The target is a bacterial lumazine-binding protein, or possibly one domain of it: MSIEKMPVLVEAVNLYFQALHECDLEKFDQVFHSSCSLFDTDDGKLTVVPIADYRRVIAERVSPMSKGQPRDDALISADFLSADTSVTKVRLRIHDKVFIDHLNWAYVDGSFMIVAKLWHDISTAPA

The starting binder is an antibody Fv, made of heavy-chain and light-chain variable domains: VH: QVQLVQSGAEVKKPGASVKVSCKASGYTFSKYEMHWVRQAPGQGLEWMGYIMTKWYALKYNEKFKGKATMTSDTSASTAYMELSSLRSDDTAVYYCARASFLKRAFDYWGQGTTVTVSS VL: DIVMTQSPSTLSASVGDRVTITCKASQSIDDSLAWYQQKPGKAPKLLISDASTLQSGVPSRFSGSGSGTEFTLTISSLQPDDFATYFCQQNYDWPWTFGQGTKLEIK

Predicted complex (target, then binder):
Amino acid sequence: MSIEKMPVLVEAVNLYFQALHECDLEKFDQVFHSSCSLFDTDDGKLTVVPIADYRRVIAERVSPMSKGQPRDDALISADFLSADTSVTKVRLRIHDKVFIDHLNWAYVDGSFMIVAKLWHDISTAPA
Amino acid sequence: QVQLVQSGAEVKKPGASVKVSCKASGYTFSKYEMHWVRQAPGQGLEWMGYIMTKWYALKYNEKFKGKATMTSDTSASTAYMELSSLRSDDTAVYYCARASFLKRAFDYWGQGTTVTVSS
Amino acid sequence: DIVMTQSPSTLSASVGDRVTITCKASQSIDDSLAWYQQKPGKAPKLLISDASTLQSGVPSRFSGSGSGTEFTLTISSLQPDDFATYFCQQNYDWPWTFGQGTKLEIK
């Protein structure tokens, strides 16, 4: 299988965690592809957030780091469709909420870039 | 049937503080931006800042940093704005206004809260 | 800060007139402009977003145009309900800013 790029993917996942913990737009731009969208479902309705709009979220967010919050994140699994395509399941804390993300990655121009994110807030899920 | 209902008019002396509330209904409070806009008597509109709890966003107009403190209580679907060290030039109508994250235009407004600062 | 300048400050017109209000930005704001109507003692009401997108429930006699630095609100046939103060507002960059307003009065 296409495990040869696993170390490179793990570095990209760590960069993703850093970008969100710090709300660092340079790190954000290194890990998110410009064609990326985030997907959420609310009351049976699909919401699509283009990456430019999510970038504004990061720019305006009170970062966990600025509040002295330590990193609390993990790569749960990675599944390669090919050497250049992967899905990762990750968990991360942002302030008082814990999220599970499914990130779709493509290796483009020498680095892994996120092309889709589906996510869920698990801190409010029923037992 | 989105509604924003603000707390009642306030008369304050210089140096006091005031906390204005804005209770939202008819939508998921945390998923929309709540902005504050002021209008001094006979004057135009002035953006003060916003809060949005889903994304942990909080932004102040620099002019009002240190004067205004914006908070929210998601369980009560209520936004708050506190003005400290009141001066006579803080006399104005204060509006809360909702914006969707994507559109960022004020599609619903509260009725306004008149704050009068006089000695 | 992006300065929004409206013209005219006051406009006198009659029912049935076509009126035009102009808003100029001190720098390009692409299409990141909204128009509001405000009647005395009332909160503003959104008319137009994204320079030209009519808000649901707003009469079609209202239209917006422009991009970059110059924007226009047009009322094609003025009705009695349209006498109010109109504000433009940019949402391109922080802080968001409003024009000084245009008071539309009955002639």
């Amino acid at each position: 299988m296409s495990i040869e790029k696993m170390p490179v993917l793990v570095e990209a996942v760590n960069l993703y965690f850093q970008a969100l913990h710090e709300c660092d737009l340079e790190k954000f731009d290194q890990v998110f592809h410009s064609s990326c969208s985030l997907f959420d479902t609310d009351d049976g309705k699909l919401t699509v957030v283009p990456i430019a709009d999510y970038r504004r979220v990061i720019a305006e967010r009170v970062s966990p780091m600025s509040k002295g919050q330590p990193r609390d994140d993990a790569l749960i699994s990675a599944d390669f469709l090919s050497a250049d395509t992967s899905v990762t399941k990750v968990r991360l804390r942002i302030h008082d909420k814990v999220f599970i993300d499914h990130l779709n990655w493509a290796y483009v121009d020498g680095s892994f870039m996120i092309v889709a994110k589906l996510w869920h807030d698990i801190s409010t899920a029923p037992a | 049937q989105v509604q924003l209902v603000q707390s009642g008019a306030e008369v304050k002396k210089p140096g006091a503080s005031v906390k204005v509330s804005c209770k939202a209904s008819g939508y998921t409070f945390s998923k929309y931006e709540m902005h504050w806009v002021r209008q001094a008597p006979g004057q135009g509109l002035e953006w003060m800042g916003y809060i949005m709890t889903k994304w942990y966003a909080l932004k102040y107009n620099e002019k009002f940093k240190g004067k205004a403190t914006m908070t929210s209580d998601t369980s009560a679907s209520t936004a708050y704005m506190e003005l400290s060290s009141l001066r006579s030039d803080d006399t104005a109508v204060y509006y809360c206004a909702r914006a969707s994250f994507l559109k960022r235009a004020f599609d619903y407004w509260g009725q306004g809260t008149t704050v009068t600062v006089s000695s | 800060d992006i300065v929004m300048t409206q013209s005219p400050s006051t406009l006198s017109a009659s029912v049935g007139d076509r009126v035009t209000i102009t808003c100029k930005a001190s720098q390009s704001i692409d299409d990141s402009l909204a128009w509001y109507q405000q009647k005395p003692g009332k909160a503003p009401k959104l008319l137009i977003s994204d320079a030209s997108t009519l808000q649901s429930g707003v009469p079609s006699r209202f239209s917006g145009s422009g991009s970059g630095t110059e924007f226009t609100l047009t009322i094609s046939s003025l009705q009695p309900d349209d006498f109010a103060t109109y504000f433009c507002q940019q949402n391109y960059d922080w802080p968001w800013t409003f024009g000084q307003g245009t008071k539309l009065e009955i002639k």

The site centers on a target helix that presents Asp53, Arg56 and Glu60 alongside the more hydrophobic Tyr54 and Val57. Nearby strands contribute Asp40, Asp42, Val49, Ile94, Lys97 and Trp119, and loops add Arg61, Val62, His95 and Asp96. The antibody meets this surface with all three heavy-chain CDR loops and light-chain CDR-L3. Residues are numbered sequentially along each chain, not by an antibody scheme.

Every structure and outcome here comes from a structure prediction model, and no binding has been measured. Each trial makes one substitution in the template, the best design so far, and is judged against it.

## Trial 1: heavy-chain Trp55

Tyrosine goes in place of heavy-chain Trp55 in CDR-H2. The tryptophan lies against target Tyr54, Val57 and Trp119 and makes a backbone hydrogen bond to target Arg61.

The substitution is disfavored by the calculation and is dropped. The model cannot place this variant on the target with confidence, so its contacts are unknown. The smaller ring probably covers less of the hydrophobic patch.

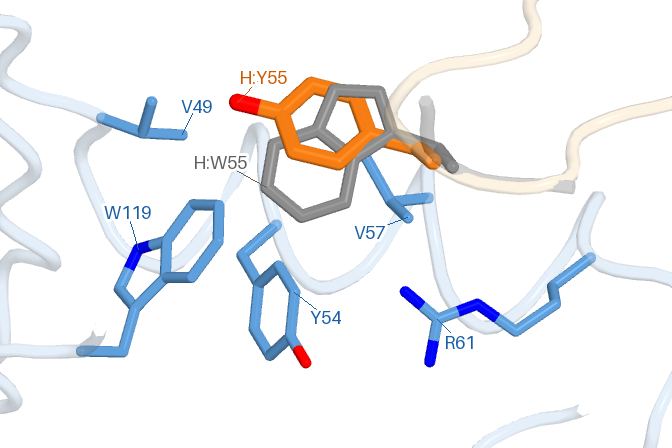
Tyrosine (orange) in place of heavy-chain Trp55 (gray), with target Val49, Tyr54, Val57, Arg61 and Trp119 in blue. Here and below, any dashes link polar atoms that lie close in one sampled model; some don't hold up in repeat predictions, and the text doesn't count them.

## Trial 2: heavy-chain Arg104

This trial puts glutamine in place of heavy-chain Arg104 in CDR-H3. The arginine forms a salt bridge with target Glu60 and rests against target Arg56, despite their shared positive charge.

The variant comes out far behind in the prediction, and the template stands. No reliable binding arrangement emerges. Losing the salt bridge and the broad guanidinium group may cost more than relief from repulsion returns.

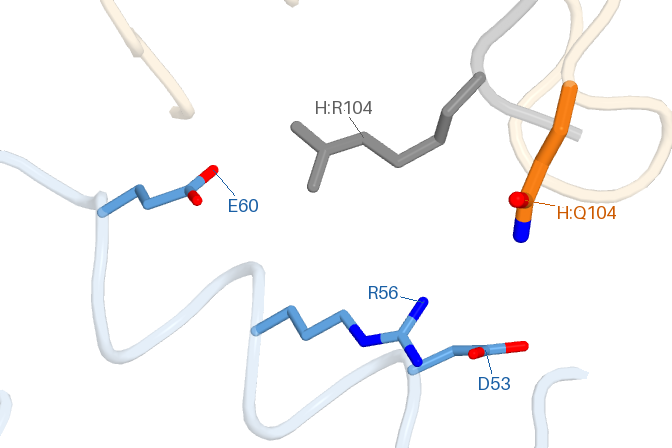
Glutamine in place of heavy-chain Arg104, with target Asp53, Arg56 and Glu60.

## Trial 3: heavy-chain Trp55

Phenylalanine is tried in place of heavy-chain Trp55, whose indole contacts target Tyr54, Val57 and Trp119.

The change is predicted to be severely damaging, so tryptophan stays. The modelled complex is again too uncertain to read. With both single-ring aromatics falling short, the patch seems to need the size or shape of an indole.

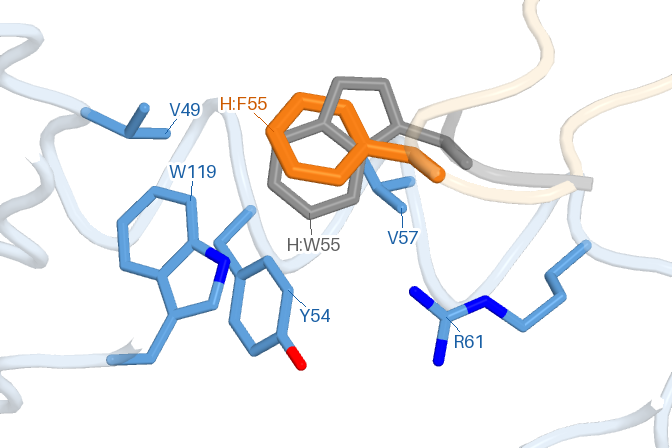
Phenylalanine in place of heavy-chain Trp55, with target Tyr54, Val57, Arg61 and Trp119.

## Trial 4: light-chain Trp94

The substitution is arginine in place of light-chain Trp94 in CDR-L3. The tryptophan sits against target Glu60 and hydrogen-bonds to it.

Arginine is favored by the calculation and enters the template. It still lies against Glu60 and now forms a salt bridge with it, although it also comes near the positive target Arg56. Elsewhere, heavy-chain Glu33 gains a salt bridge with target Arg56 and heavy-chain Lys59 meets target Glu60, while heavy-chain Lys54 loses its contacts with target Asp40 and Trp119. Better charge pairing along the helix plausibly outweighs those losses.

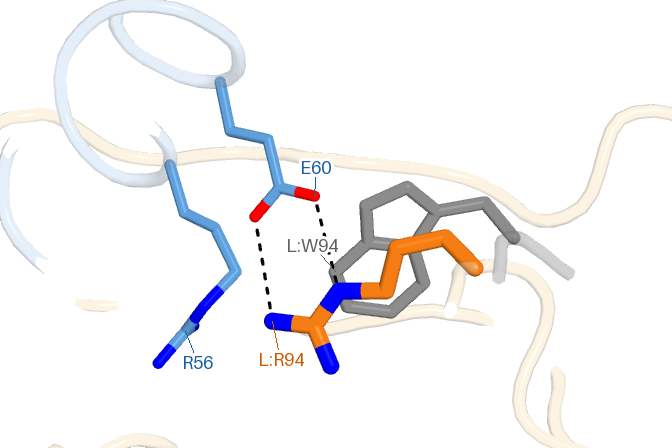
Arginine in place of light-chain Trp94, with target Arg56 and Glu60.

## Trial 5: light-chain Trp96

Tyrosine goes in place of light-chain Trp96, a CDR-L3 residue with no consistent target contact.

The substitution is predicted to be tolerated, with no clear gain, and is not carried forward. The tyrosine only grazes target Arg56, apparently too lightly to matter.

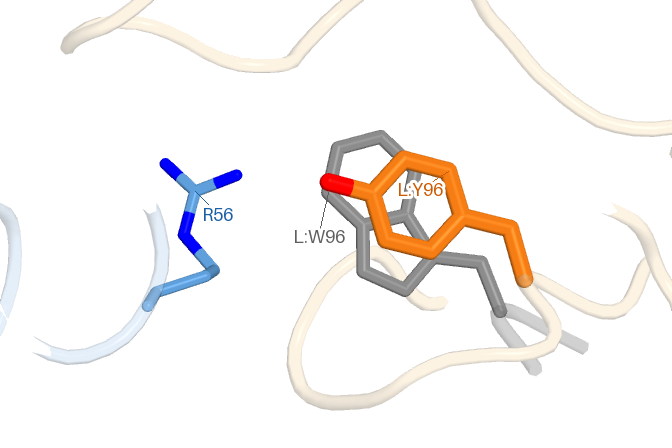
Tyrosine in place of light-chain Trp96, with target Arg56.

## Trial 6: heavy-chain Ser100

This trial puts aspartate in place of heavy-chain Ser100 in CDR-H3. The serine makes no lasting contact with the target.

The change is expected to help, and the template now carries it along with light-chain Arg94. The aspartate makes no lasting contact either, so the contacts do not explain the gain. An effect on loop shape or local charge, near heavy-chain Lys103 and Arg104, is one possibility.

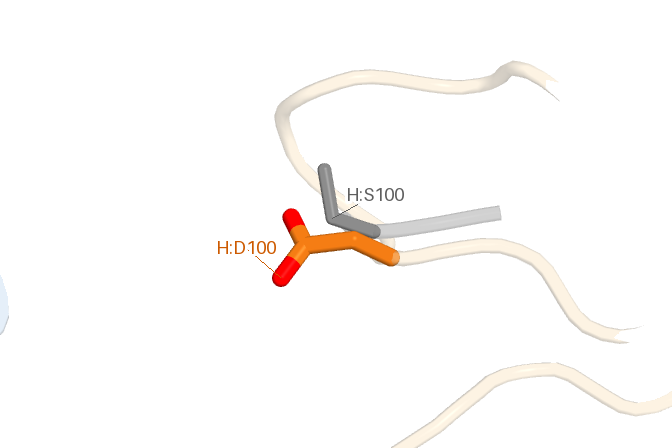
Aspartate in place of heavy-chain Ser100, with no target residue close enough to draw.

## Trial 7: light-chain Trp96

Tyrosine in place of light-chain Trp96 is tried on the template that now includes heavy-chain Asp100. The tryptophan still has no stable partner on the target.

The variant comes out about level in the prediction, and tryptophan is retained. Here the tyrosine has no stable target contact at all, which suggests that neither ring contributes much directly.

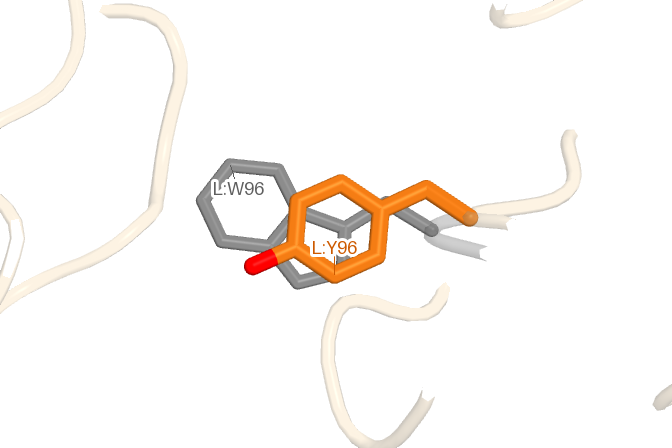
Tyrosine in place of light-chain Trp96, with no target residue near enough to show.

## Trial 8: heavy-chain Glu33

The substitution is tyrosine in place of heavy-chain Glu33 in CDR-H1. In the template, this glutamate forms a salt bridge with target Arg56.

The calculation strongly disfavors tyrosine, and the template is unchanged. The model finds no dependable placement for the variant. The acid probably matters because target Arg56 lies close to both heavy-chain Arg104 and light-chain Arg94, and removing it deprives that positive cluster of a countercharge. The ring's bulk may add to the cost.

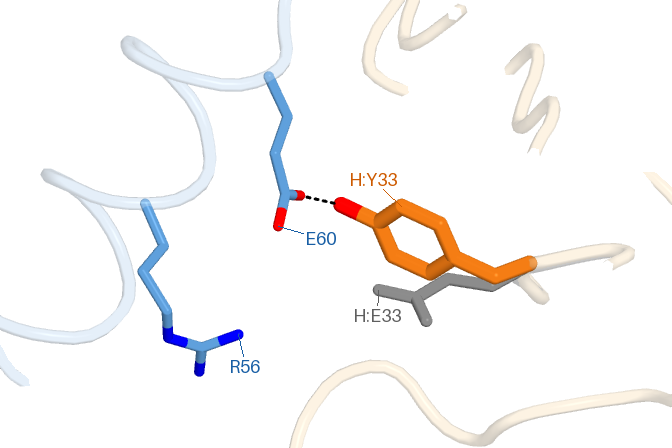
Tyrosine in place of heavy-chain Glu33, with target Arg56 and Glu60.

## Trial 9: heavy-chain Lys54

Tyrosine goes in place of heavy-chain Lys54 in CDR-H2. In the current template, the lysine forms a salt bridge with target Asp42.

This substitution is predicted to be advantageous and joins the template. The tyrosine trades the salt bridge for a hydrogen bond to target Trp119, and heavy-chain Leu102 gains contact with target Val49. A rigid ring with a polar tip may suit the edge of the hydrophobic patch better than a flexible, charged side chain.

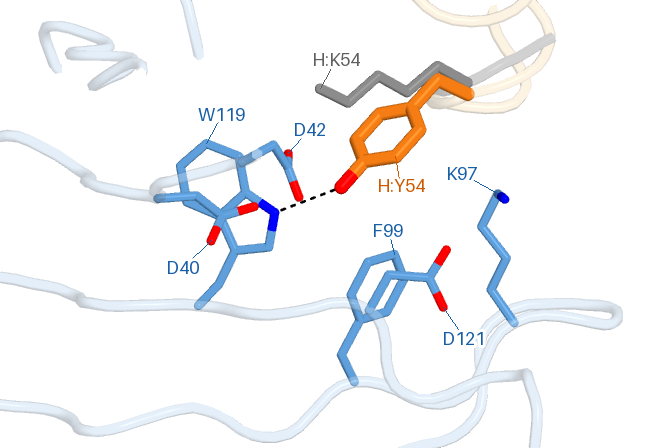
Tyrosine in place of heavy-chain Lys54, with target Asp40, Asp42, Lys97, Phe99, Trp119 and Asp121.

## Trial 10: heavy-chain Leu58

Methionine is tried in place of heavy-chain Leu58 in CDR-H2, whose backbone hydrogen-bonds to the backbone of target Glu60.

The change is expected neither to help nor to hurt, so leucine remains. Methionine keeps the backbone bond and reaches target Val62, while heavy-chain Ala57 settles against target Glu60. The added contacts bring no evident benefit, which suggests that this position contributes mainly through its backbone.

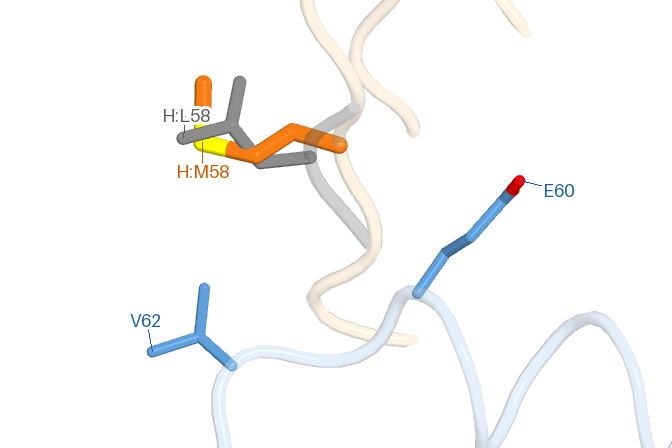
Methionine in place of heavy-chain Leu58, with target Glu60 and Val62.

## Trial 11: heavy-chain Tyr32

This trial puts phenylalanine in place of heavy-chain Tyr32, a CDR-H1 residue that does not consistently touch the target.

The calculation favors neither version, and the template keeps tyrosine. Phenylalanine also finds no regular partner on the target, so the hydroxyl appears to matter little to the interface.

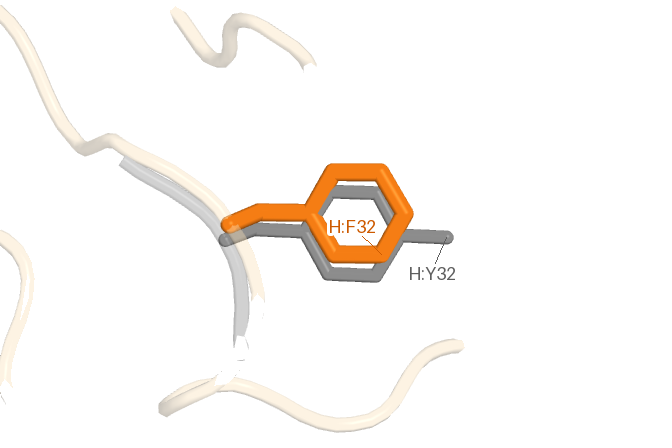
Phenylalanine in place of heavy-chain Tyr32, with no target residue within drawing range.

## Trial 12: heavy-chain Ala105

The substitution is proline in place of heavy-chain Ala105 in CDR-H3. The alanine has no persistent target contact.

Proline is predicted to be tolerated but offers no advantage, and it is not adopted. It adds no persistent contact, and the loop presumably accommodates its restricted backbone.

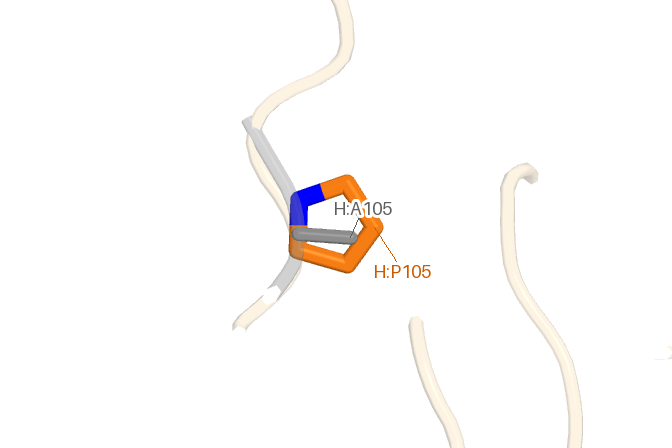
Proline in place of heavy-chain Ala105, with no target residue close enough to appear.

## Trial 13: heavy-chain Tyr56

Lysine goes in place of heavy-chain Tyr56 in CDR-H2. The tyrosine nestles against target Ile94, His95 and Lys97, hydrogen-bonds to target Asp96, and pairs backbone to backbone with target Val62.

The substitution is expected to hurt badly and is discarded. The prediction leaves the variant's position on the target unresolved. Although lysine could in principle pair with Asp96, it lacks the ring's flat surface and may be repelled by target Lys97.

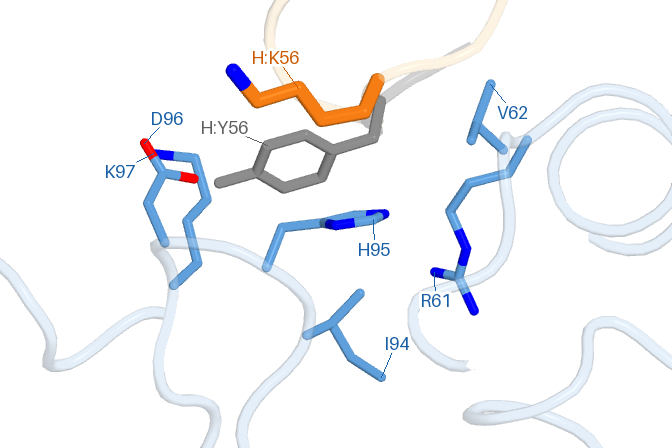
Lysine in place of heavy-chain Tyr56, with target Val62, Ile94, His95, Asp96 and Lys97.

## Trial 14: heavy-chain Trp55

Tyrosine in place of heavy-chain Trp55 is tried again, now next to heavy-chain Tyr54. The tryptophan still contacts the target's Tyr54, Val57 and Trp119, with a backbone hydrogen bond to target Arg61.

The variant comes out behind in the prediction, and tryptophan stays. This time the contacts can be read: tyrosine keeps Val57 and the backbone bond but loses target Tyr54 and Trp119. Heavy-chain Leu102 also loses target Val49, and the charge of heavy-chain Arg104 no longer sits close to target Arg56. The missing aromatic contacts support the inference that a single ring cannot span this patch.

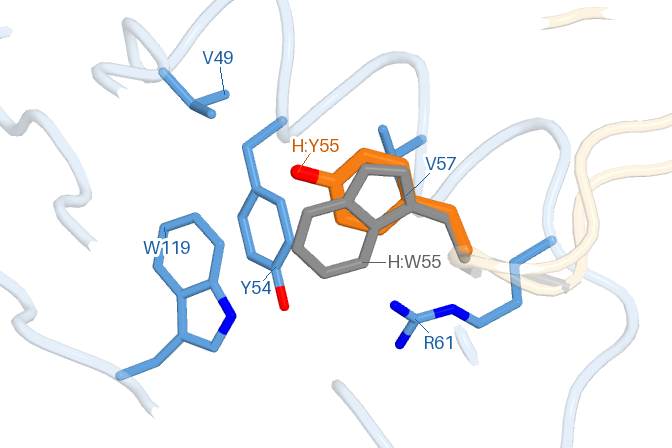
Tyrosine in place of heavy-chain Trp55, with target Val49, Tyr54, Val57, Arg61 and Trp119.

## The resulting design

The best design overall carries arginine in place of light-chain Trp94, aspartate in place of heavy-chain Ser100 and tyrosine in place of heavy-chain Lys54. It comes out far ahead of the starting antibody in the prediction, with a confidently modelled interface.

Its sequence is: VH: QVQLVQSGAEVKKPGASVKVSCKASGYTFSKYEMHWVRQAPGQGLEWMGYIMTYWYALKYNEKFKGKATMTSDTSASTAYMELSSLRSDDTAVYYCARADFLKRAFDYWGQGTTVTVSS VL: DIVMTQSPSTLSASVGDRVTITCKASQSIDDSLAWYQQKPGKAPKLLISDASTLQSGVPSRFSGSGSGTEFTLTISSLQPDDFATYFCQQNYDRPWTFGQGTKLEIK

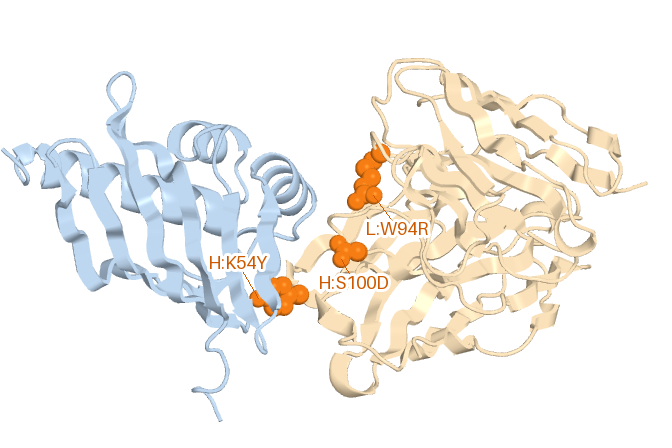
The whole final complex, with the target in pale blue, the binder in pale orange and the side chains that differ from the start as orange spheres.

The predictions favor a binder with an aromatic CDR-H2. Heavy-chain Trp55 spans target Tyr54, Val57 and Trp119, heavy-chain Tyr56 engages target Ile94 through Lys97, and heavy-chain Tyr54 hydrogen-bonds to target Trp119. Heavy-chain Phe101 and Leu102 extend the hydrophobic contact to target Val49, though neither is tested by substitution.

Along the target helix, the predictions favor complementary charges: arginine at light-chain position 94 for target Glu60, and glutamate at heavy-chain position 33 for target Arg56. Heavy-chain Arg104 also appears worth keeping, although its only test is in the starting design, and in the final model it rests against Arg56 without the Glu60 salt bridge. Aspartate is preferred to serine at heavy-chain position 100, presumably for an indirect reason.

The substitutions tried at light-chain position 96 and heavy-chain positions 32, 58 and 105 make little predicted difference. Those to avoid, by the calculation, are all in the heavy chain: a smaller aromatic in place of Trp55, lysine in place of Tyr56, and the charge-removing tyrosine in place of Glu33 or glutamine in place of Arg104.